# Shaping a minibinder for a D-alanyl carrier protein

A serine flanked by an aspartate and a leucine marks this site on the D-alanyl carrier protein from Eubacteriales. In such proteins, this serine bears the phosphopantetheine arm that carries D-alanine. Our binder is a helical miniprotein of 94 residues. All structures and outcomes here are computed predictions, untested by experiment.

Target sequence: MEQKILDILVDVCGDDEVIEDKDINLFDSGFLDSLGVIELLLQIEEVLNLKIQPTEITRQDIQTPNKVIELILKRV

Starting binder: SMSAKEKYEKLLSIARALIKDLVALRRQGKSKEELEEYLKILRELRREFEEAFEEYLKEVKDEEEKRKAERDGRGMLVALDLVIEDFERRLRKQ

Predicted structure:
Amino acid sequence: MEQKILDILVDVCGDDEVIEDKDINLFDSGFLDSLGVIELLLQIEEVLNLKIQPTEITRQDIQTPNKVIELILKRV
Amino acid sequence: SMSAKEKYEKLLSIARALIKDLVALRRQGKSKEELEEYLKILRELRREFEEAFEEYLKEVKDEEEKRKAERDGRGMLVALDLVIEDFERRLRKQ
Repeated sequence: MEQKILDILVDVCGDDEVIEDKDINLFDSGFLDSLGVIELLLQIEEVLNLKIQPTEITRQDIQTPNKVIELILKRV
Repeated sequence: SMSAKEKYEKLLSIARALIKDLVALRRQGKSKEELEEYLKILRELRREFEEAFEEYLKEVKDEEEKRKAERDGRGMLVALDLVIEDFERRLRKQ
């Protein structure tokens, strides 16, 4: 599960730094913008079969790779 | 003639496919003309989708089906608005 989440993040962010520093701020780094958030949610749905709407999360929920992992693991 | 449900589901699928393509290519530069053309398409699609969404919600009787439609439809309207707003910002930078 975690490895699949990290693979998604590398693809969406376009940079391996997201797996090298799981506490990096994805927005301050420029790896995620508002369209990147939508791409992330679409890939989570396609790869992990987990549907999360943009109305259901905050920027804080996905602020770092570790936060994204936490968000997904809470959604059984 | 399509039912309200069929029209809603078709437009949802079209909107999802378009958004998926645009966000996958989000890092690619776009000309002013490309941004203007996509905005025209996105604004029309948003209007048509919202109209179909509202019509479908008037028809649906099953509470579970209605809750799913509200969740999916509202999420899609937000996604469309985020893409439109991003392209508007890009256009103003040119």

On the target, Ser34 adjoins a hydrophobic stretch formed by Leu35, Ile38 and Leu42, bordered by acidic Asp33, Glu39, Glu45 and Glu46. The binder's first helix lies along this stretch, and the loop after it reaches the backbone around target Val12. The third helix runs from the target's Lys51 to Glu56 segment toward Ser34.

Each design adds substitutions to the template, meaning the best binder so far, and is compared with it.

## Along the third and first helices

The D72N, D86G variant's predicted affinity probably rises above that of the starting template. In the third helix, Asn72 keeps a hydrogen bond to target Gln53 but gives up the salt bridge to Lys51. Gly86 removes a carboxylate that lies against target Leu35 and near the like-charged Asp33. Binder Leu82 gains packing and a backbone hydrogen bond with target Ser34, while binder Arg26 loses its salt bridge to target Asp33. Less repulsion and a closer approach may explain the gain. Both substitutions enter the template.

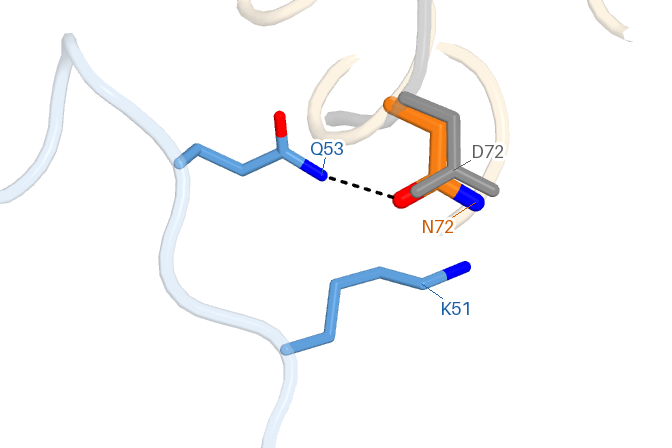
D72N beside target Lys51 and Gln53, with the old side chain gray, the new one orange and target residues blue. Throughout, dashed lines are the polar contacts of just the one model drawn; only those that persist from model to model count as bonds in the text.

The next design makes three changes, E6A, R16K and N72D, and the predicted outcome is a decline in binding. In the first helix, Lys16 retains arginine's contacts with target Leu42 and Glu45, but loses the salt bridge to Glu46 and approaches positive Lys51. Binder Asp72 still hydrogen-bonds to target Gln53, and position 6 has no lasting contact. Poorer charge pairing is a plausible cause.

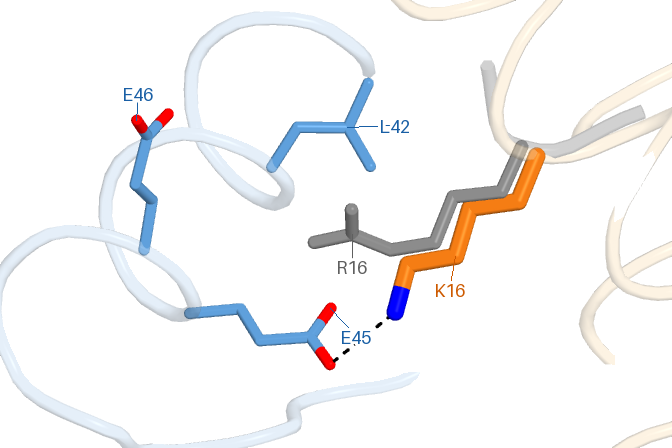
R16K with target Leu42, Glu45 and Glu46.

R16K, R71F and E85Q are evaluated together, and the prediction is strongly unfavorable. Arg71, in the third helix, hydrogen-bonds to the backbone of target Lys51, rests on Gln53 and forms a salt bridge with Glu56. Phenylalanine lies against the last two but can supply neither polar bond. Binder Lys16 again misses target Glu46, while position 85 only skims Ser34 before and after.

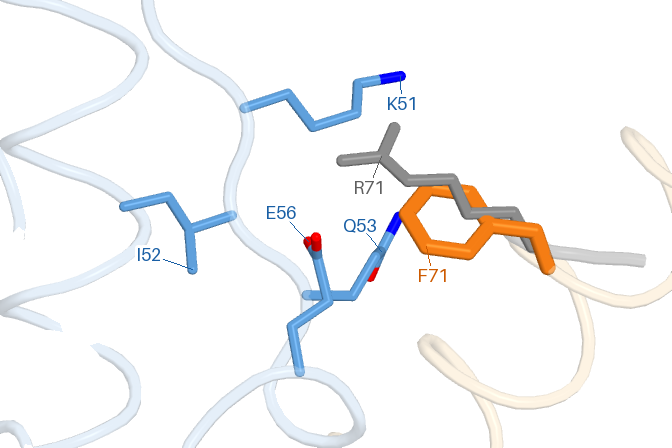
R71F among target Lys51, Gln53 and Glu56.

In the R16K, M76E, G86A variant, the binder's modelled hold is much weaker. This time Lys16 loses target Leu42 and both glutamates, while sitting near Lys51. Position 76 stays at the fringe of target Gln53. The new methyl group at 86 meets target Leu35, and binder Leu82 loses its backbone bond to target Ser34, suggesting that even a small side chain may prop the helix away.

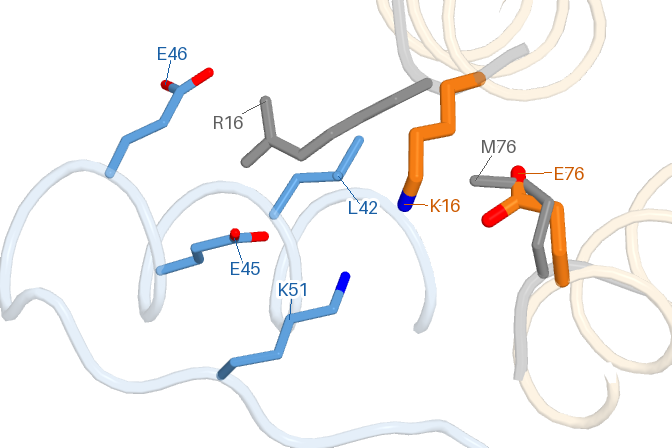
R16K and M76E with target Leu42, Glu45, Glu46 and Lys51.

Next come V23H and G75L, and the result is predicted to be a far looser binder than the template. Val23, in the first helix, nestles among target Leu35, Ile38 and Glu39, while Gly75, in the third, grazes Gln53, Pro54 and Thr55. The variant cannot be placed reliably, so its contacts are unknown. Both substitutions add bulk where room may be scarce.

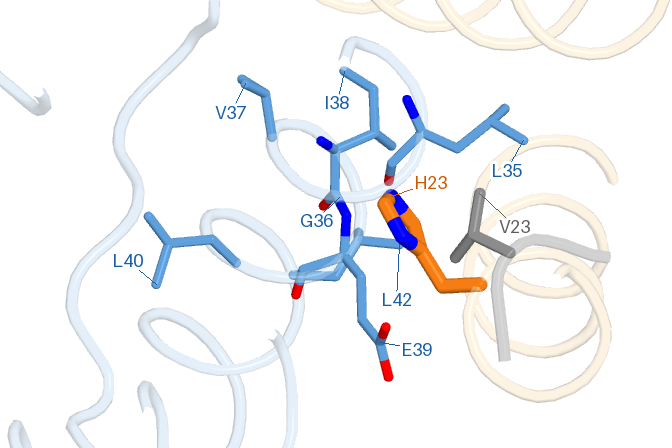
V23H, overlaid on the template's pose, near target Leu35, Ile38, Glu39 and Leu42.

## The scaffold and the arginine loop

The A15S, E59A variant's predicted affinity probably stays level with the template's. Neither position, in the first and second helices respectively, makes a steady target contact before or after. Adding a hydroxyl and removing a charge there appear tolerated, but the substitutions are not kept.

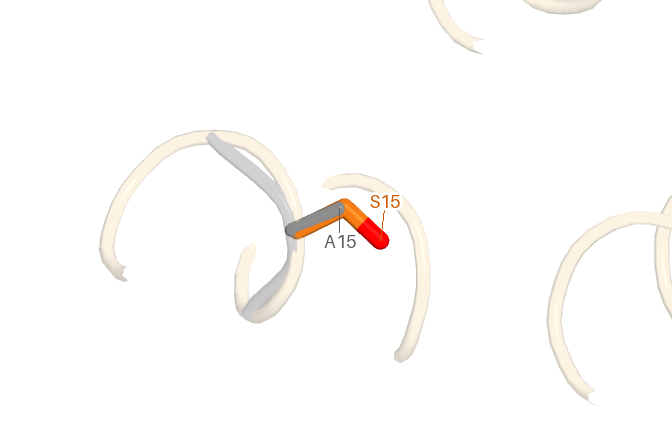
A15S, with no target residue near enough to be drawn.

The binder next receives R27Y, G86V and F87K, and predicted binding declines steeply. In the template, loop residue Arg27 hydrogen-bonds to the backbone of target Asp11 and Val12 and pairs with Glu39, while binder Phe87 covers target Leu35. No dependable arrangement emerges for the variant. Tyrosine lacks arginine's charge, lysine is a poor partner for leucine, and valine adds bulk near target Ser34, so any of them could contribute.

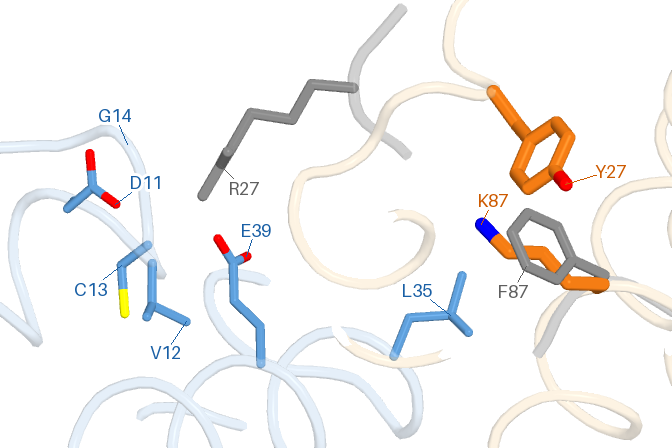
R27Y and F87K, overlaid on the template's pose, with target Asp11, Val12, Leu35 and Glu39.

## The third helix from Lys51 to Ser34 of the target

For R71K with N72E, the computed verdict on binding is strongly unfavorable. Lys71 preserves the contact with target Gln53 and the salt bridge to Glu56, but not the hydrogen bond to the Lys51 backbone. Binder Glu72 exchanges a hydrogen bond to target Gln53 for a salt bridge to Lys51. Positive charge alone may be insufficient at 71, where arginine's broad guanidinium group can serve two partners at once.

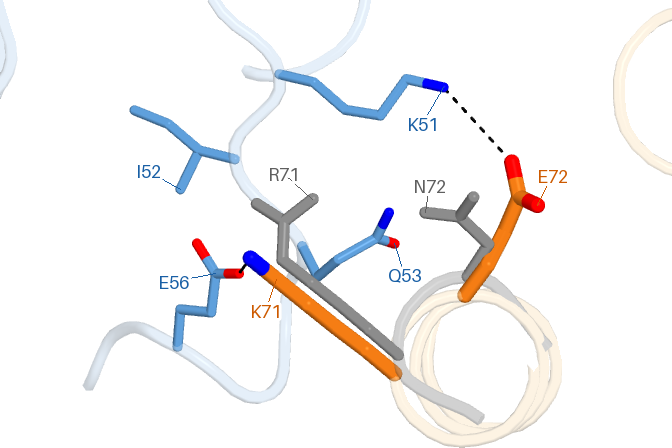
R71K and N72E facing target Lys51, Gln53 and Glu56.

With D21E and G86D, the binder's expected grip is much weaker. Position 21 has no steady target contact in either form. The restored Asp86 leans on target Leu35, binder Leu82 loses its packing and backbone bond with target Ser34, and binder Val83 leaves target Ile38. Binder Arg26 regains its salt bridge to target Asp33, apparently without compensating. This supports the idea that position 86 is best left without a side chain.

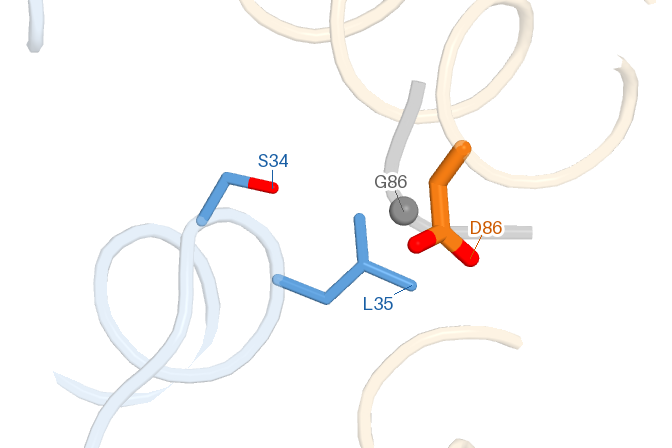
G86D beside target Ser34 and Leu35.

The design under evaluation now is I14E, N72E and V78A, and it is predicted to bind more tightly than the template. Position 14 makes no lasting target contact. Glu72 gives up the hydrogen bond to target Gln53 and only brushes that residue and Lys51. Binder Ala78 keeps valine's contact with target Pro54 but loses Thr55. These contacts do not explain the gain. All three substitutions enter the template, and glutamate's acceptance at 72 makes R71K the likelier cause of the earlier pair's decline.

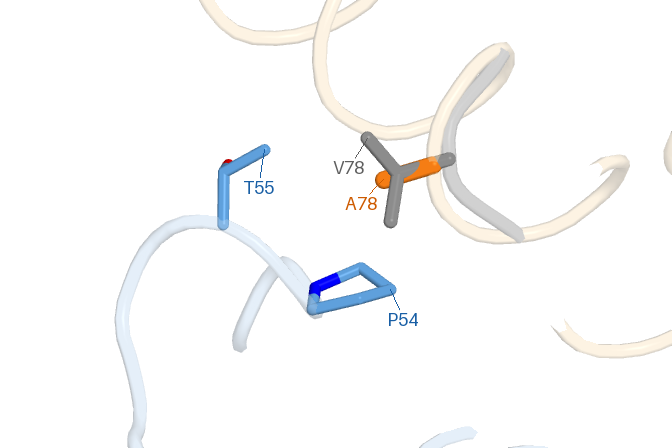
V78A next to target Pro54 and Thr55.

## Around target Leu35, Ile38 and Pro54

The R16L, A79F, I84R variant's predicted affinity probably sinks far below the new template's. Leucine cannot keep Arg16's salt bridge to target Glu45, and binder Ile84 has no steady target contact to lose. Binder Ala79 lightly touches target Ile38 and Pro54, in a gap that may be too narrow for a phenyl ring. With no trustworthy placement for the variant, crowding remains an inference.

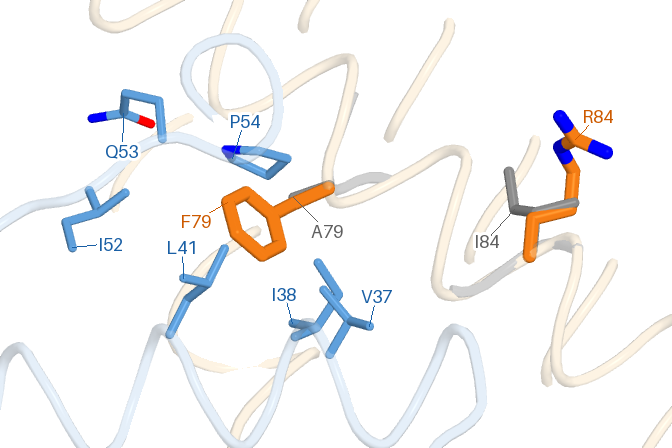
A79F and I84R, overlaid on the template's pose, with target Val37, Ile38, Leu41 and Pro54.

V23A, L82H and E85N are introduced, and the predicted outcome is a large decline. In the template, Val23 contacts target Ile38 and Glu39, Leu82 lies against target Ser34 and Ile38, and Glu85 is peripheral. The variant's position on the target is uncertain. Shortening one hydrophobic side chain and making another polar could uncover Ile38 from two sides.

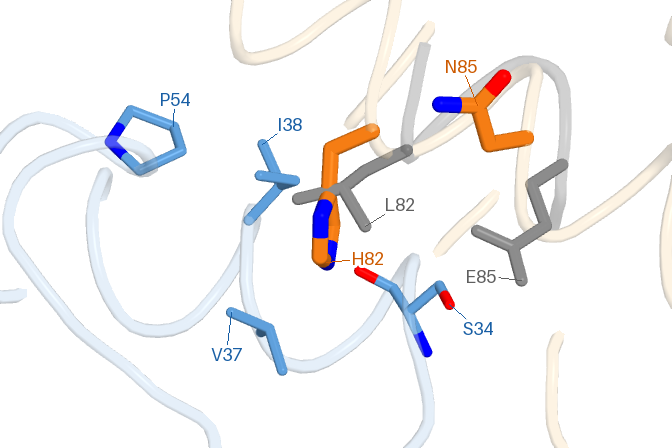
L82H and E85N with target Ser34, Val37, Ile38 and Pro54.

R26Y, E72L and E85S are assessed together, and the prediction is strongly unfavorable. Loop residue Arg26 hydrogen-bonds to the backbone of target Val12, lies along Leu35 and pairs with Glu39, whereas binder positions 72 and 85 make only glancing contacts. The variant has no reliable binding geometry, but losing arginine's combination of reach, charge and hydrogen bonding seems the likeliest cost.

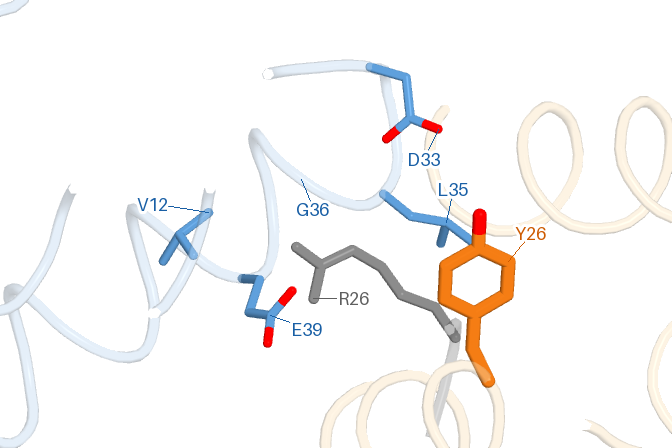
R26Y among target Val12, Asp33, Leu35 and Glu39.

In the K20A, A79E variant, the modelled hold on the target is far weaker. Ala20 loses only a faint contact with target Glu46 and stays near Leu42. Binder Glu79 presses against target Ile38 and Pro54, placing a charge on a nonpolar surface. Binder Arg71 also loses its interactions with target Lys51, Gln53 and Glu56, which suggests that a poor fit at 79 can unsettle contacts two helical turns away.

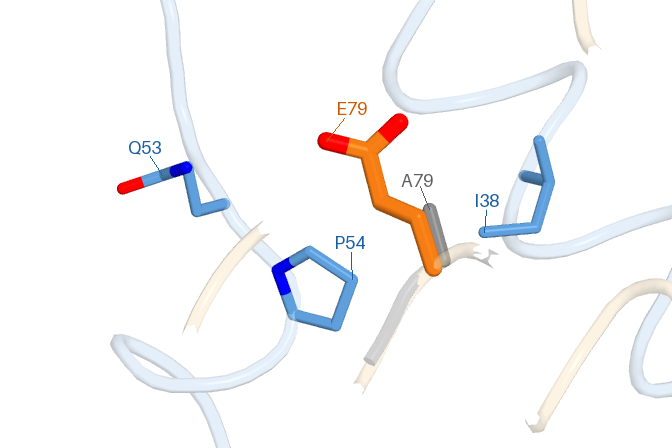
A79E beside target Ile38, Gln53 and Pro54.

## The rim of the site

Now R71E, V83I and G86D are examined, giving what is expected to be a much looser binder. Reversing the charge at 71 removes the bonds to target Lys51 and Glu56. Binder Ile83 keeps target Leu35 but loses Ile38, and binder Asp86 sits near the like-charged target Asp33. The backbone hydrogen bonds from positions 82 and 86 to target Ser34 also disappear. The losses are too widespread to assign to one substitution.

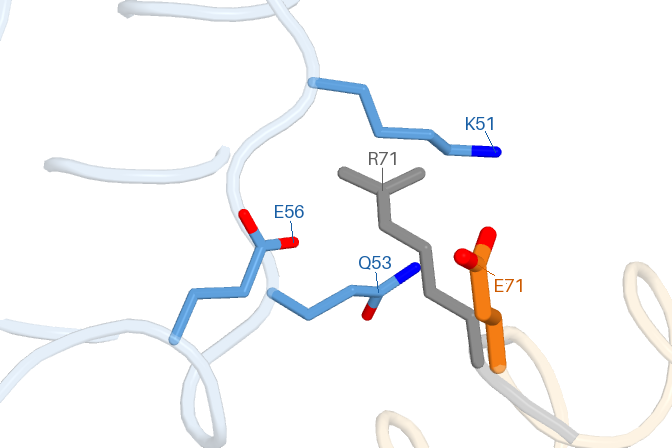
R71E facing target Lys51, Gln53 and Glu56.

The R16M, R74L, F87M variant's computed affinity probably stays level with the template's. Met16 trades the salt bridge with target Glu45 for packing against Leu42, which binder Lys20 now also contacts. Position 74 stays at the edge of target Thr55. Binder Met87 engages target Leu35 less than phenylalanine does, and binder Leu82 loses its backbone bond to target Ser34. Gains and losses may cancel, and the template is retained.

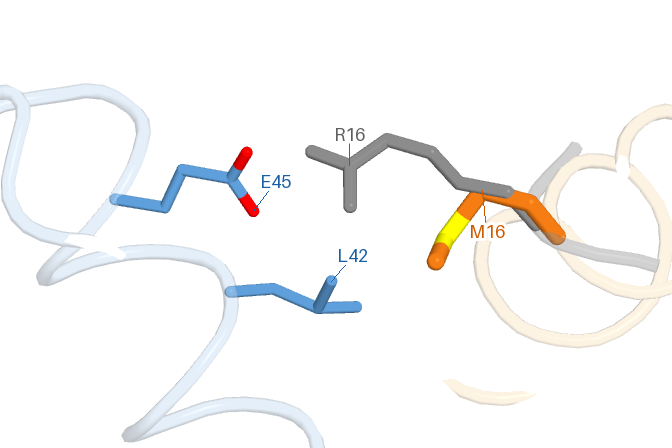
R16M with target Leu42 and Glu45.

The binder takes on G75L and A78F, and predicted binding falls sharply. In the template, Gly75 passes close to target Gln53, Pro54 and Thr55, and Ala78 sits on that proline. No credible docking emerges for the variant. As with the earlier design containing G75L, large side chains may keep the third helix from lying against this segment.

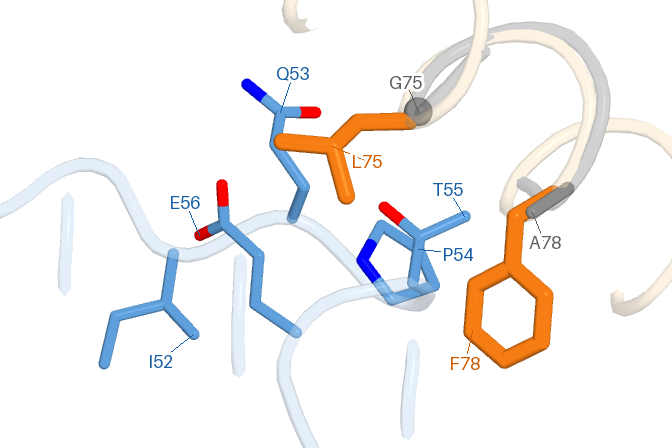
G75L and A78F, overlaid on the template's pose, near target Gln53, Pro54 and Thr55.

For R26K with R71N, the predicted effect on binding is strongly unfavorable. Lys26 keeps target Leu35 and the salt bridge to Glu39 but loses the Val12 backbone. Binder Arg27 also releases that backbone, while gaining salt bridges to target Asp11 and Glu39. The short Asn71 scarcely reaches target Gln53 and bonds to neither Lys51 nor Glu56. The added charge pairs apparently cannot make up for these losses.

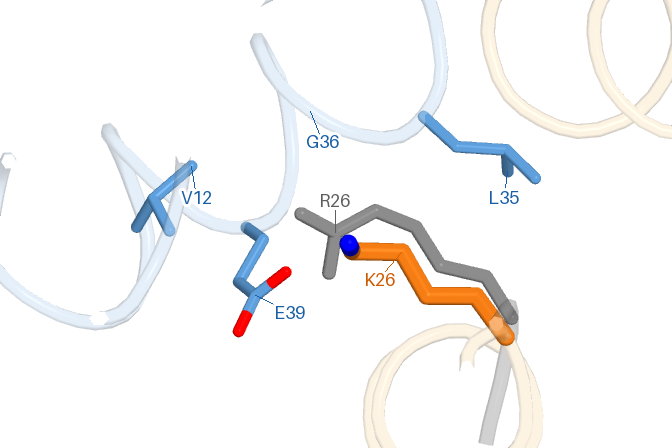
R26K among target Val12, Leu35, Gly36 and Glu39.

## The whole interface

The best design overall carries I14E, D72E, V78A and D86G relative to the starting binder, and is predicted to bind far better than it does, with a confidently modelled interface.

Final binder: SMSAKEKYEKLLSEARALIKDLVALRRQGKSKEELEEYLKILRELRREFEEAFEEYLKEVKDEEEKRKAEREGRGMLAALDLVIEGFERRLRKQ

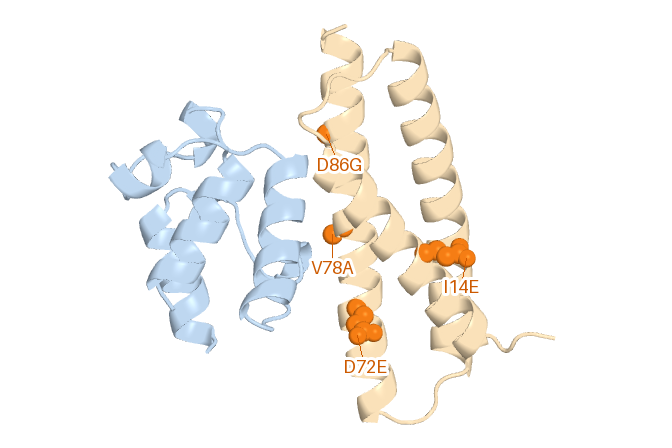
The final complex, with the target pale blue, the binder pale orange and side chains that differ from the start as orange spheres.

Because the substitutions come in groups, preferences at single positions are inferred. The predictions favor arginine at binder positions 26, 27 and 71, where it can hydrogen-bond to the target's backbone near acidic side chains. They also favor keeping the binder's hydrophobic Val23, Leu82, Val83 and Phe87 over target Leu35 and Ile38. Binder Arg90, never varied, completes this patch by pairing with target Asp33.

Small residues are favored along the third helix: glycine at 86 beside target Ser34, and glycine at 75 with alanine at 78 and 79 around target Pro54. Binder position 72 accepts asparagine or glutamate, and position 16 appears to accept arginine or methionine, although every design with lysine there fares worse. Above all, the predictions argue against adding bulk at the small positions, putting polar groups on the hydrophobic patch, placing an acid near target Asp33, or replacing the arginines that reach the target's backbone.